# Mutating a minibinder against FlgB

The target is the flagellar basal body rod protein FlgB from Bacillota.

Target sequence: MISNNMYNGINILGKSLDASLMRHNVISENIANEDTPGYKRKDVKFEGLLQEALLSNNKLSDIDTNALTPQVVVDKANLSYRLDGNNVNIDTEMTELTKNQIKFNVLVDQVSNNFSRIKTVLSR

Starting binder: SDLEELGAFVIDEYEAFFLVLAFGGEEVVYDEEQVASFVRIQLYDLIDDNPEFEDVDEEEVEALIEELARQYVEERQ

Every structure and every shift in binding described here is a computed prediction, untested by experiment.

## Round 1

Q: Binder Q42, in helix 2, rests against target L60 and hydrogen-bonds to its backbone. What does Q42N do?

A: The design ranks about the same, so the starting binder remains the baseline. N42 keeps both interactions and also bonds to the backbone of target N58. Either amide seems to suit this loop.

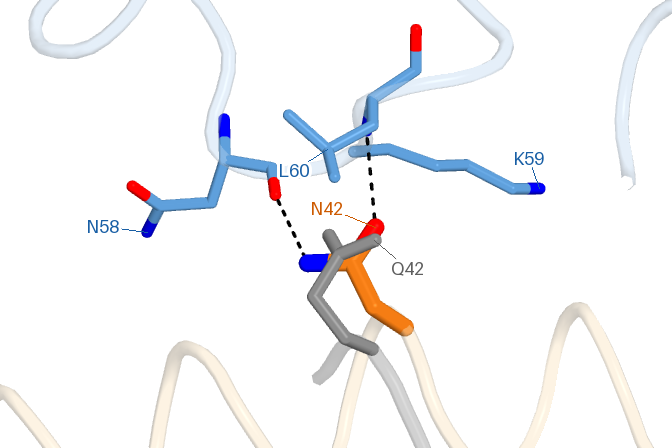
Q42N, with the old side chain gray, the new one orange, and target N58, K59 and L60 blue. Throughout, dashed lines are the polar contacts of just the one model drawn; the description keeps to bonds found in a majority of the models.

## Round 2

Q: In helix 1, binder D2 and D12 form salt bridges with target R124 and R117, respectively. What follows from D2E and D12N?

A: Predicted affinity is essentially unchanged, and neither is kept. E2 only grazes target V121, while N12 hydrogen-bonds to target Q110 and N114, possibly offsetting the lost bridges.

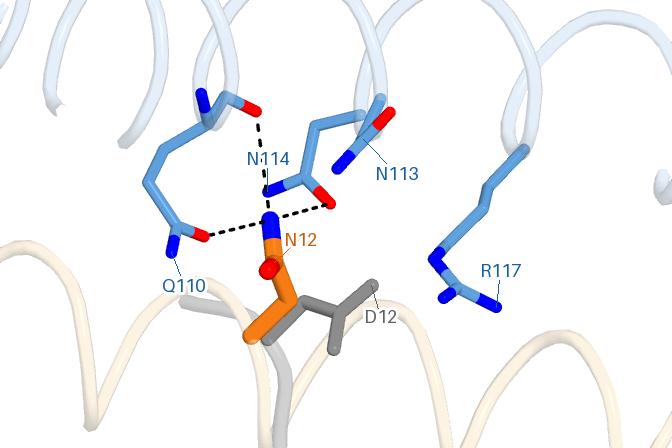
D12N beside target Q110, N113, N114 and R117.

## Round 3

Q: Binder E5 pairs with target R117, and binder D45 hydrogen-bonds to target N5 and S61. How do E5I and D45H fare?

A: They rank lower and are dropped. The binder cannot be placed reliably, so its new contacts are unknown. Losing the acids' polar interactions is a plausible cause.

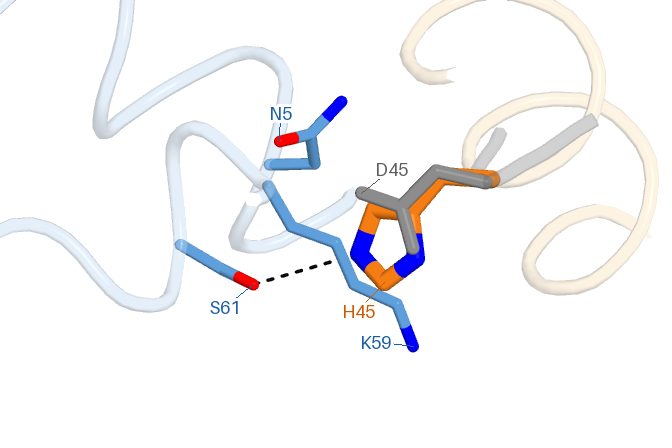
D45H with target N5, K59 and S61.

## Round 4

Q: Binder F9, in helix 1, nestles among target M6, N114, R117 and I118. What happens with F9D?

A: The design ranks far worse and is discarded. No dependable bound structure emerges, but a short, charged side chain probably cannot replace a ring against methionine and isoleucine.

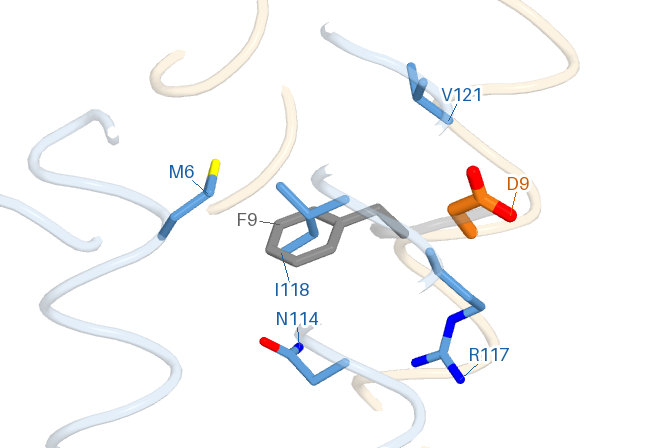
F9D with target M6, N114, R117, I118 and V121.

## Round 5

Q: Along the helix from F9 and its pocket, binder A16 touches target L13 and Q110, and binder L19 skims target V106 and Q110. What about F9S, A16S and L19V together?

A: Predicted affinity decreases, and the baseline stands. S16 adds a hydrogen bond to target Q110 and V19 remains peripheral, while S9 reaches only target R117. The missing ring is a likely cause, though the mutations are not separated here.

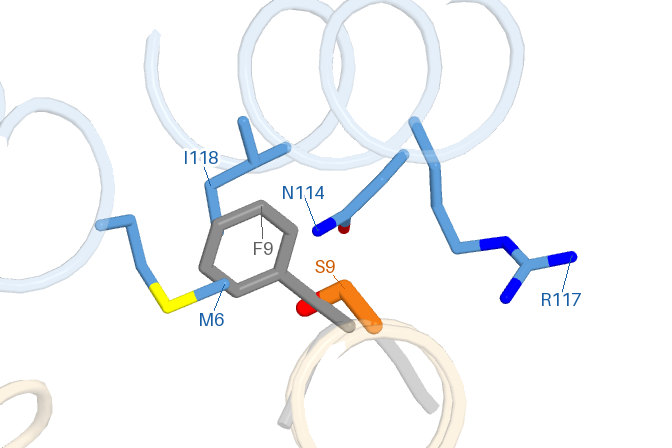
F9S near target M6, N114, R117 and I118.

## Round 6

Q: What does F9S do alone, replacing the ring that meets target M6, N114, R117 and I118?

A: It ranks far lower and is rejected, with no trustworthy placement. Serine is neutral, so lost packing, rather than charge alone, probably explains the sensitivity here. The other mutations in round 5 may have cushioned that loss.

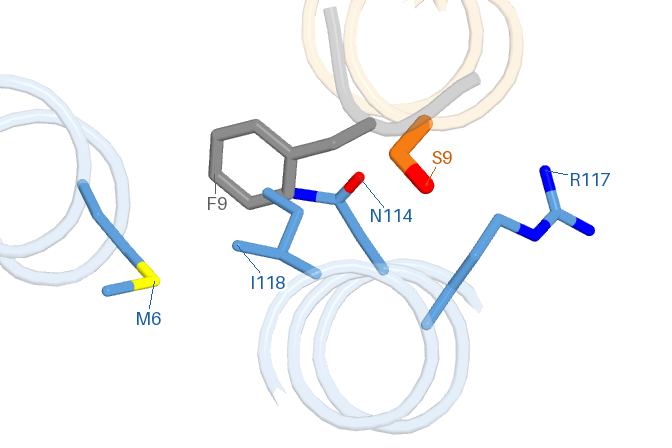
F9S alone, with target M6, N114, R117 and I118.

## Round 7

Q: Binder E15 brushes target Q110, and E26, in a binder loop, lies against target Q51. What comes of E15D and E26I?

A: The modelled interaction gets stronger, and both enter the baseline. D15 hydrogen-bonds to target Q110, while I26 contacts target E47 as well as Q51. The new bond could help, as could removing an acid near E47.

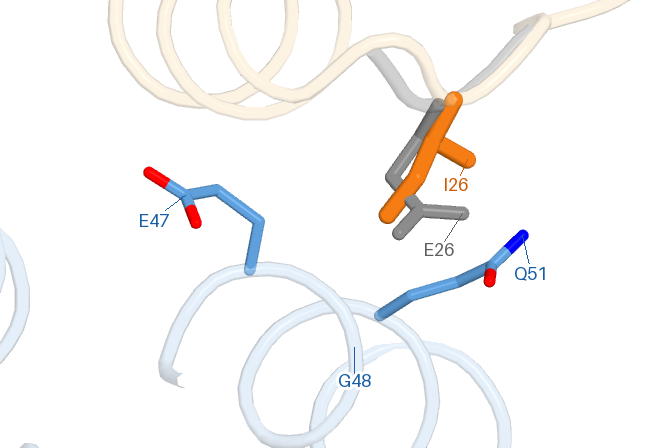
E26I beside target E47, G48 and Q51.

## Round 8

Q: Binder L21, in helix 1, sits against target L50 and Q51. How does L21Y compare?

A: Predicted affinity is much lower, so leucine stays. Tyrosine adds target L54, but binder E5, F9 and E13 lose contact with target V121, I10 and G9, respectively. The larger ring may shift the whole helix.

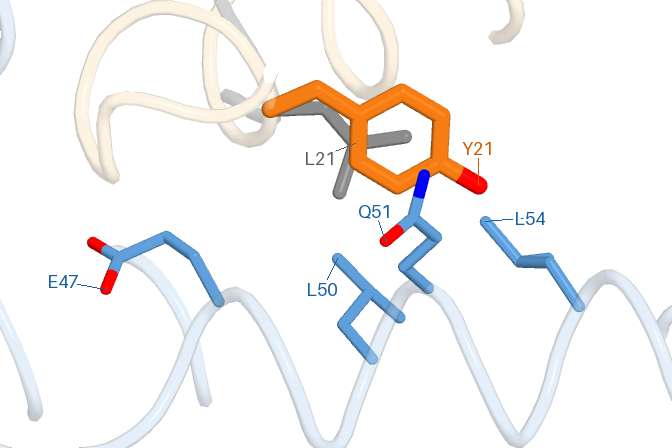
L21Y among target E47, L50, Q51 and L54.

## Round 9

Q: Binder A8 touches target R117. Binder E13 meets target G9 and bonds to the I10 backbone, while binder Q42 bonds to the backbone of target N58 and L60. What do A8Q, E13I and Q42N bring?

A: This combination ranks higher and becomes the baseline. Q8 and I13 still touch target R117 and G9, N42 adds hydrogen bonding to target N5, and binder D45 gains a salt bridge to target K59. Q42N alone made little difference earlier, so the gain may depend on its companions, perhaps on placing isoleucine against a largely nonpolar surface.

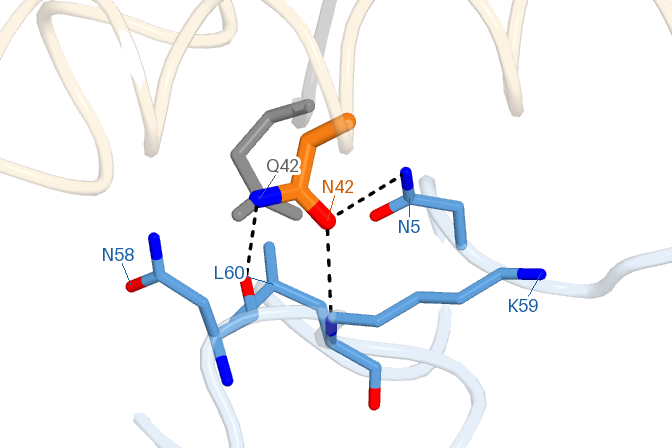
Q42N with target N5, N58, K59 and L60.

## Round 10

Q: Binder D2 now just reaches target V121, and binder F23 leans on target K103. What is the effect of D2F and F23I?

A: The pair ranks worse and is left out. F2 lies against target V121 and R124, and I23 retains target K103. These contacts do not explain the decline.

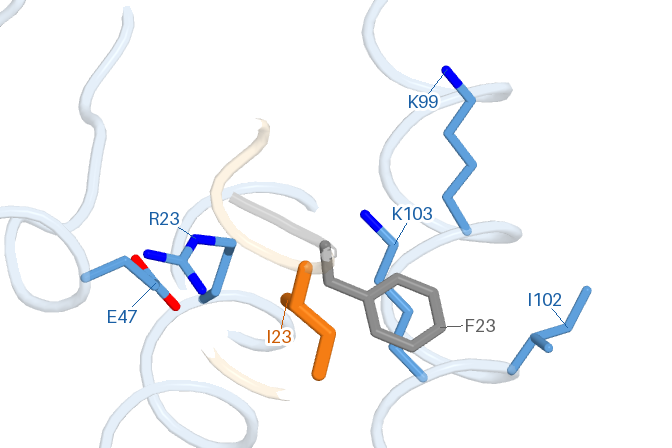
F23I with target R23, E47, K99, I102 and K103.

## Round 11

Q: In this baseline, binder F9 contacts target M6, I10, N114 and I118. Where does F9E lead?

A: The modelled interaction gets weaker, and F9 stays. E9 forms a salt bridge with target R117 but gives up M6 and I10, and binder E5 loses its own bridge to that arginine. Exchanging ion pairs apparently cannot repay the lost hydrophobic packing.

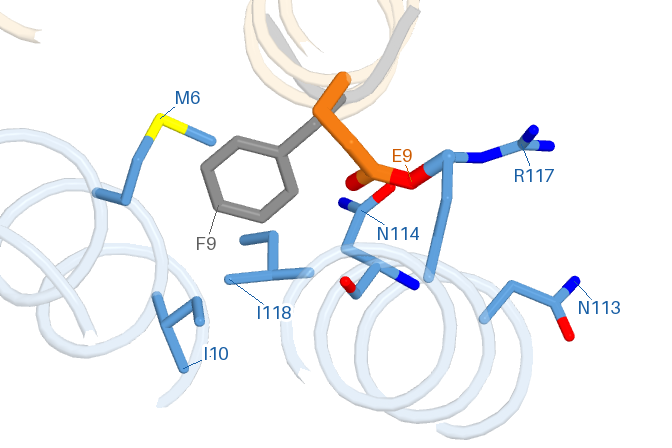
F9E among target M6, I10, N114, R117 and I118.

## Round 12

Q: Binder I13 touches target G9, while binder V20 fits among target S16, F46, L50 and L107. How do I13M and V20D perform?

A: Predicted affinity is lower, and neither carries forward. M13 adds target L13 and N114. D20 bonds to target S16 and pairs with K103, but loses F46 and sits near the like charge of E47. Putting an acid in this mostly hydrophobic pocket is the likelier liability.

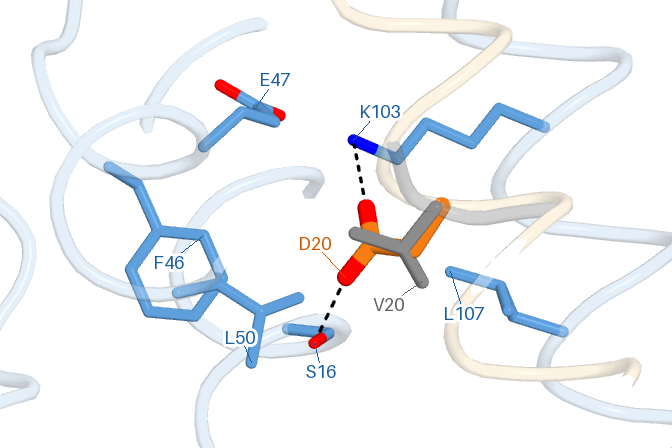
V20D among target S16, F46, E47, L50, K103 and L107.

## Round 13

Q: Binder I13 rests on target G9, and binder loop residue E52 grazes target L122. What changes with I13R and E52D?

A: The ranking hardly moves, so the baseline holds. R13 adds contact with target L60 and a hydrogen bond to N114, and D52 pairs with target R124. Losses elsewhere, including binder F9 against target I10, may cancel these gains.

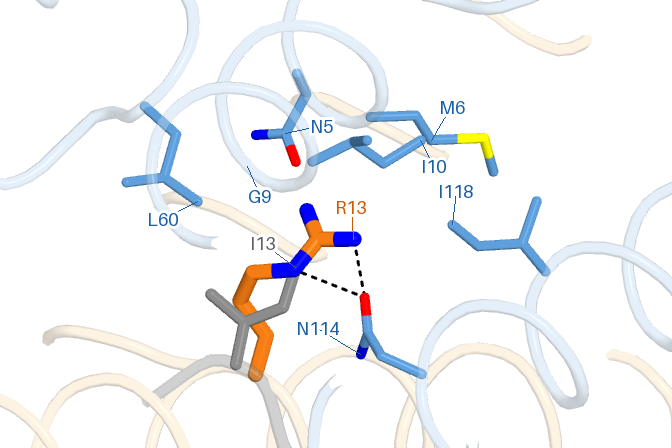
I13R near target M6, G9, I10, L60 and N114.

## Round 14

Q: Binder V20 faces target S16, F46, L50 and L107, and binder L46, in helix 2, faces target N5 and M6. What results from V20I and L46I?

A: Predicted affinity increases, and both are kept. Each isoleucine retains its predecessor's partners. An extra carbon at position 20 or altered branching at 46 may give a closer fit, but neither is tested alone.

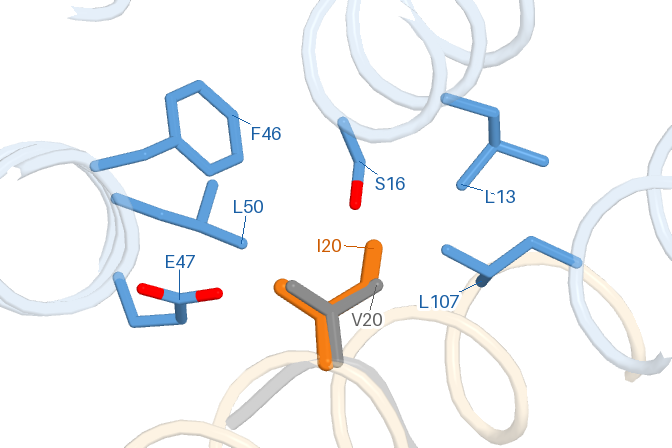
V20I among target L13, S16, F46, L50 and L107.

## Round 15

Q: Binder N42 hydrogen-bonds to target N5, N58 and L60, binder I46 touches target N5 and M6, and binder E52 has no consistent partner. What about N42R, I46P and E52D?

A: The design ranks far worse and is set aside, its bound arrangement uncertain. Proline may disrupt helix 2, and arginine may be too long to reproduce the asparagine's bonds.

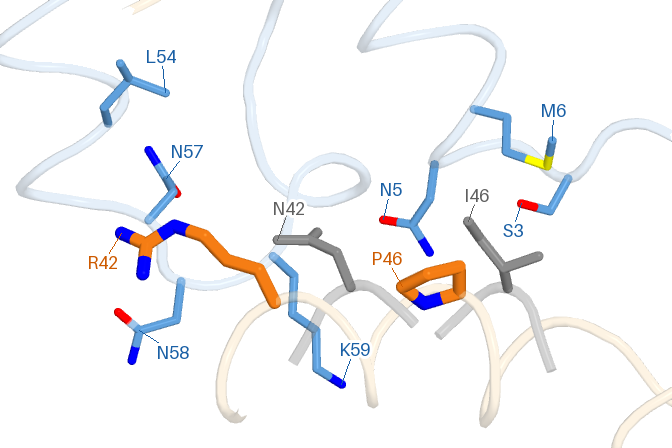
N42R and I46P with target S3, N5, M6, N58 and K59.

## Round 16

Q: Binder loop residue N50 makes only glancing contact with target M1. What does N50Y do?

A: It ranks better and joins the baseline. Y50 hydrogen-bonds to the backbone of target M1 and S3 and lies against S3, M6 and L122. Tyrosine likely suits this site by offering both a broad ring and a polar hydroxyl.

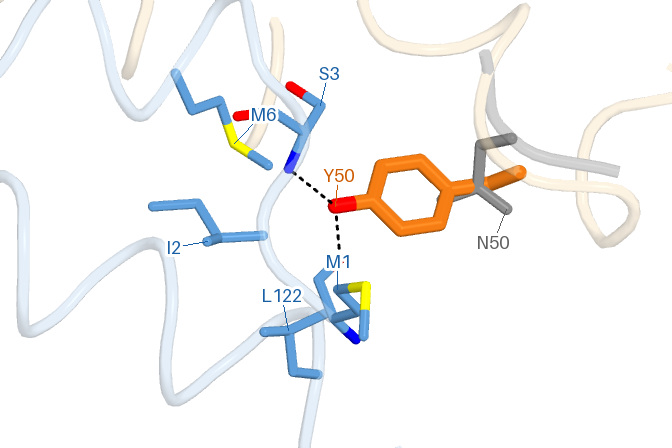
N50Y beside target M1, I2, S3, M6 and L122.

## Round 17

Q: Binder D12 pairs with target R117, and binder I20 sits among target S16, F46, L50 and L107. How do D12E and I20W fare?

A: The modelled interaction weakens, and neither is adopted. E12 keeps the salt bridge, and W20 adds target S20, E47 and K103. However, binder A16 loses target L13, and binder D45 loses its bridge to target K59, suggesting that tryptophan's bulk disturbs the fit.

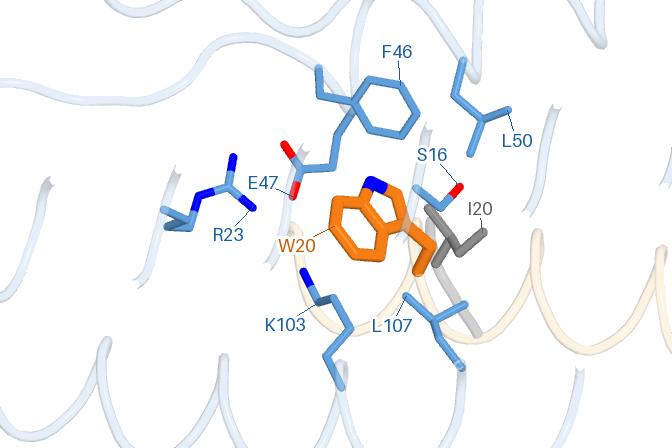
I20W among target S16, F46, E47, L50, K103 and L107.

## The best design and what FlgB favors

The round 16 design is the best overall and ranks far above the start. It carries A8Q, E13I, E15D, V20I, E26I, Q42N, L46I and N50Y.

Final binder: SDLEELGQFVIDIYDAFFLILAFGGIEVVYDEEQVASFVRINLYDIIDDYPEFEDVDEEEVEALIEELARQYVEERQ

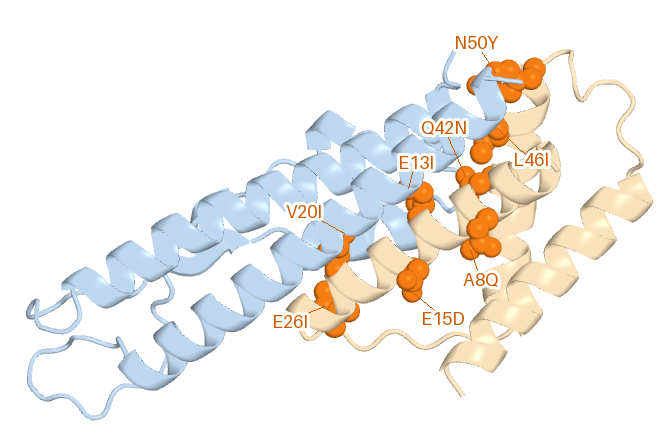
The final complex, with the target pale blue, the binder pale orange and the mutated side chains as orange spheres.

The predictions favor a hydrophobic face on binder helix 1. Its clearest anchor is F9, against target M6, I10 and I118. Binder I13, F17, I20, L21 and F23 extend that face, with medium aliphatic side chains preferred at 20 and 21. Beyond it, binder I26 meets target E47 and Q51, while binder I46 and Y50 cover the target's N-terminal end. Only the tyrosine's benefit is shown in isolation.

Polar contacts border this core. The favored design has acids at binder positions 5 and 12 for target R117, at 15 for target Q110, and at 45 for target N5, K59 and S61. An amide at 42 bonds to the backbone of the target loop.

The predictions argue against small or acidic residues at binder position 9 and tyrosine at 21. Less directly, combined mutations warn against aspartate or tryptophan at 20, proline in helix 2, and removing the acids at 5 and 45 together. Added contacts alone do not ensure higher predicted affinity, especially when existing packing is lost.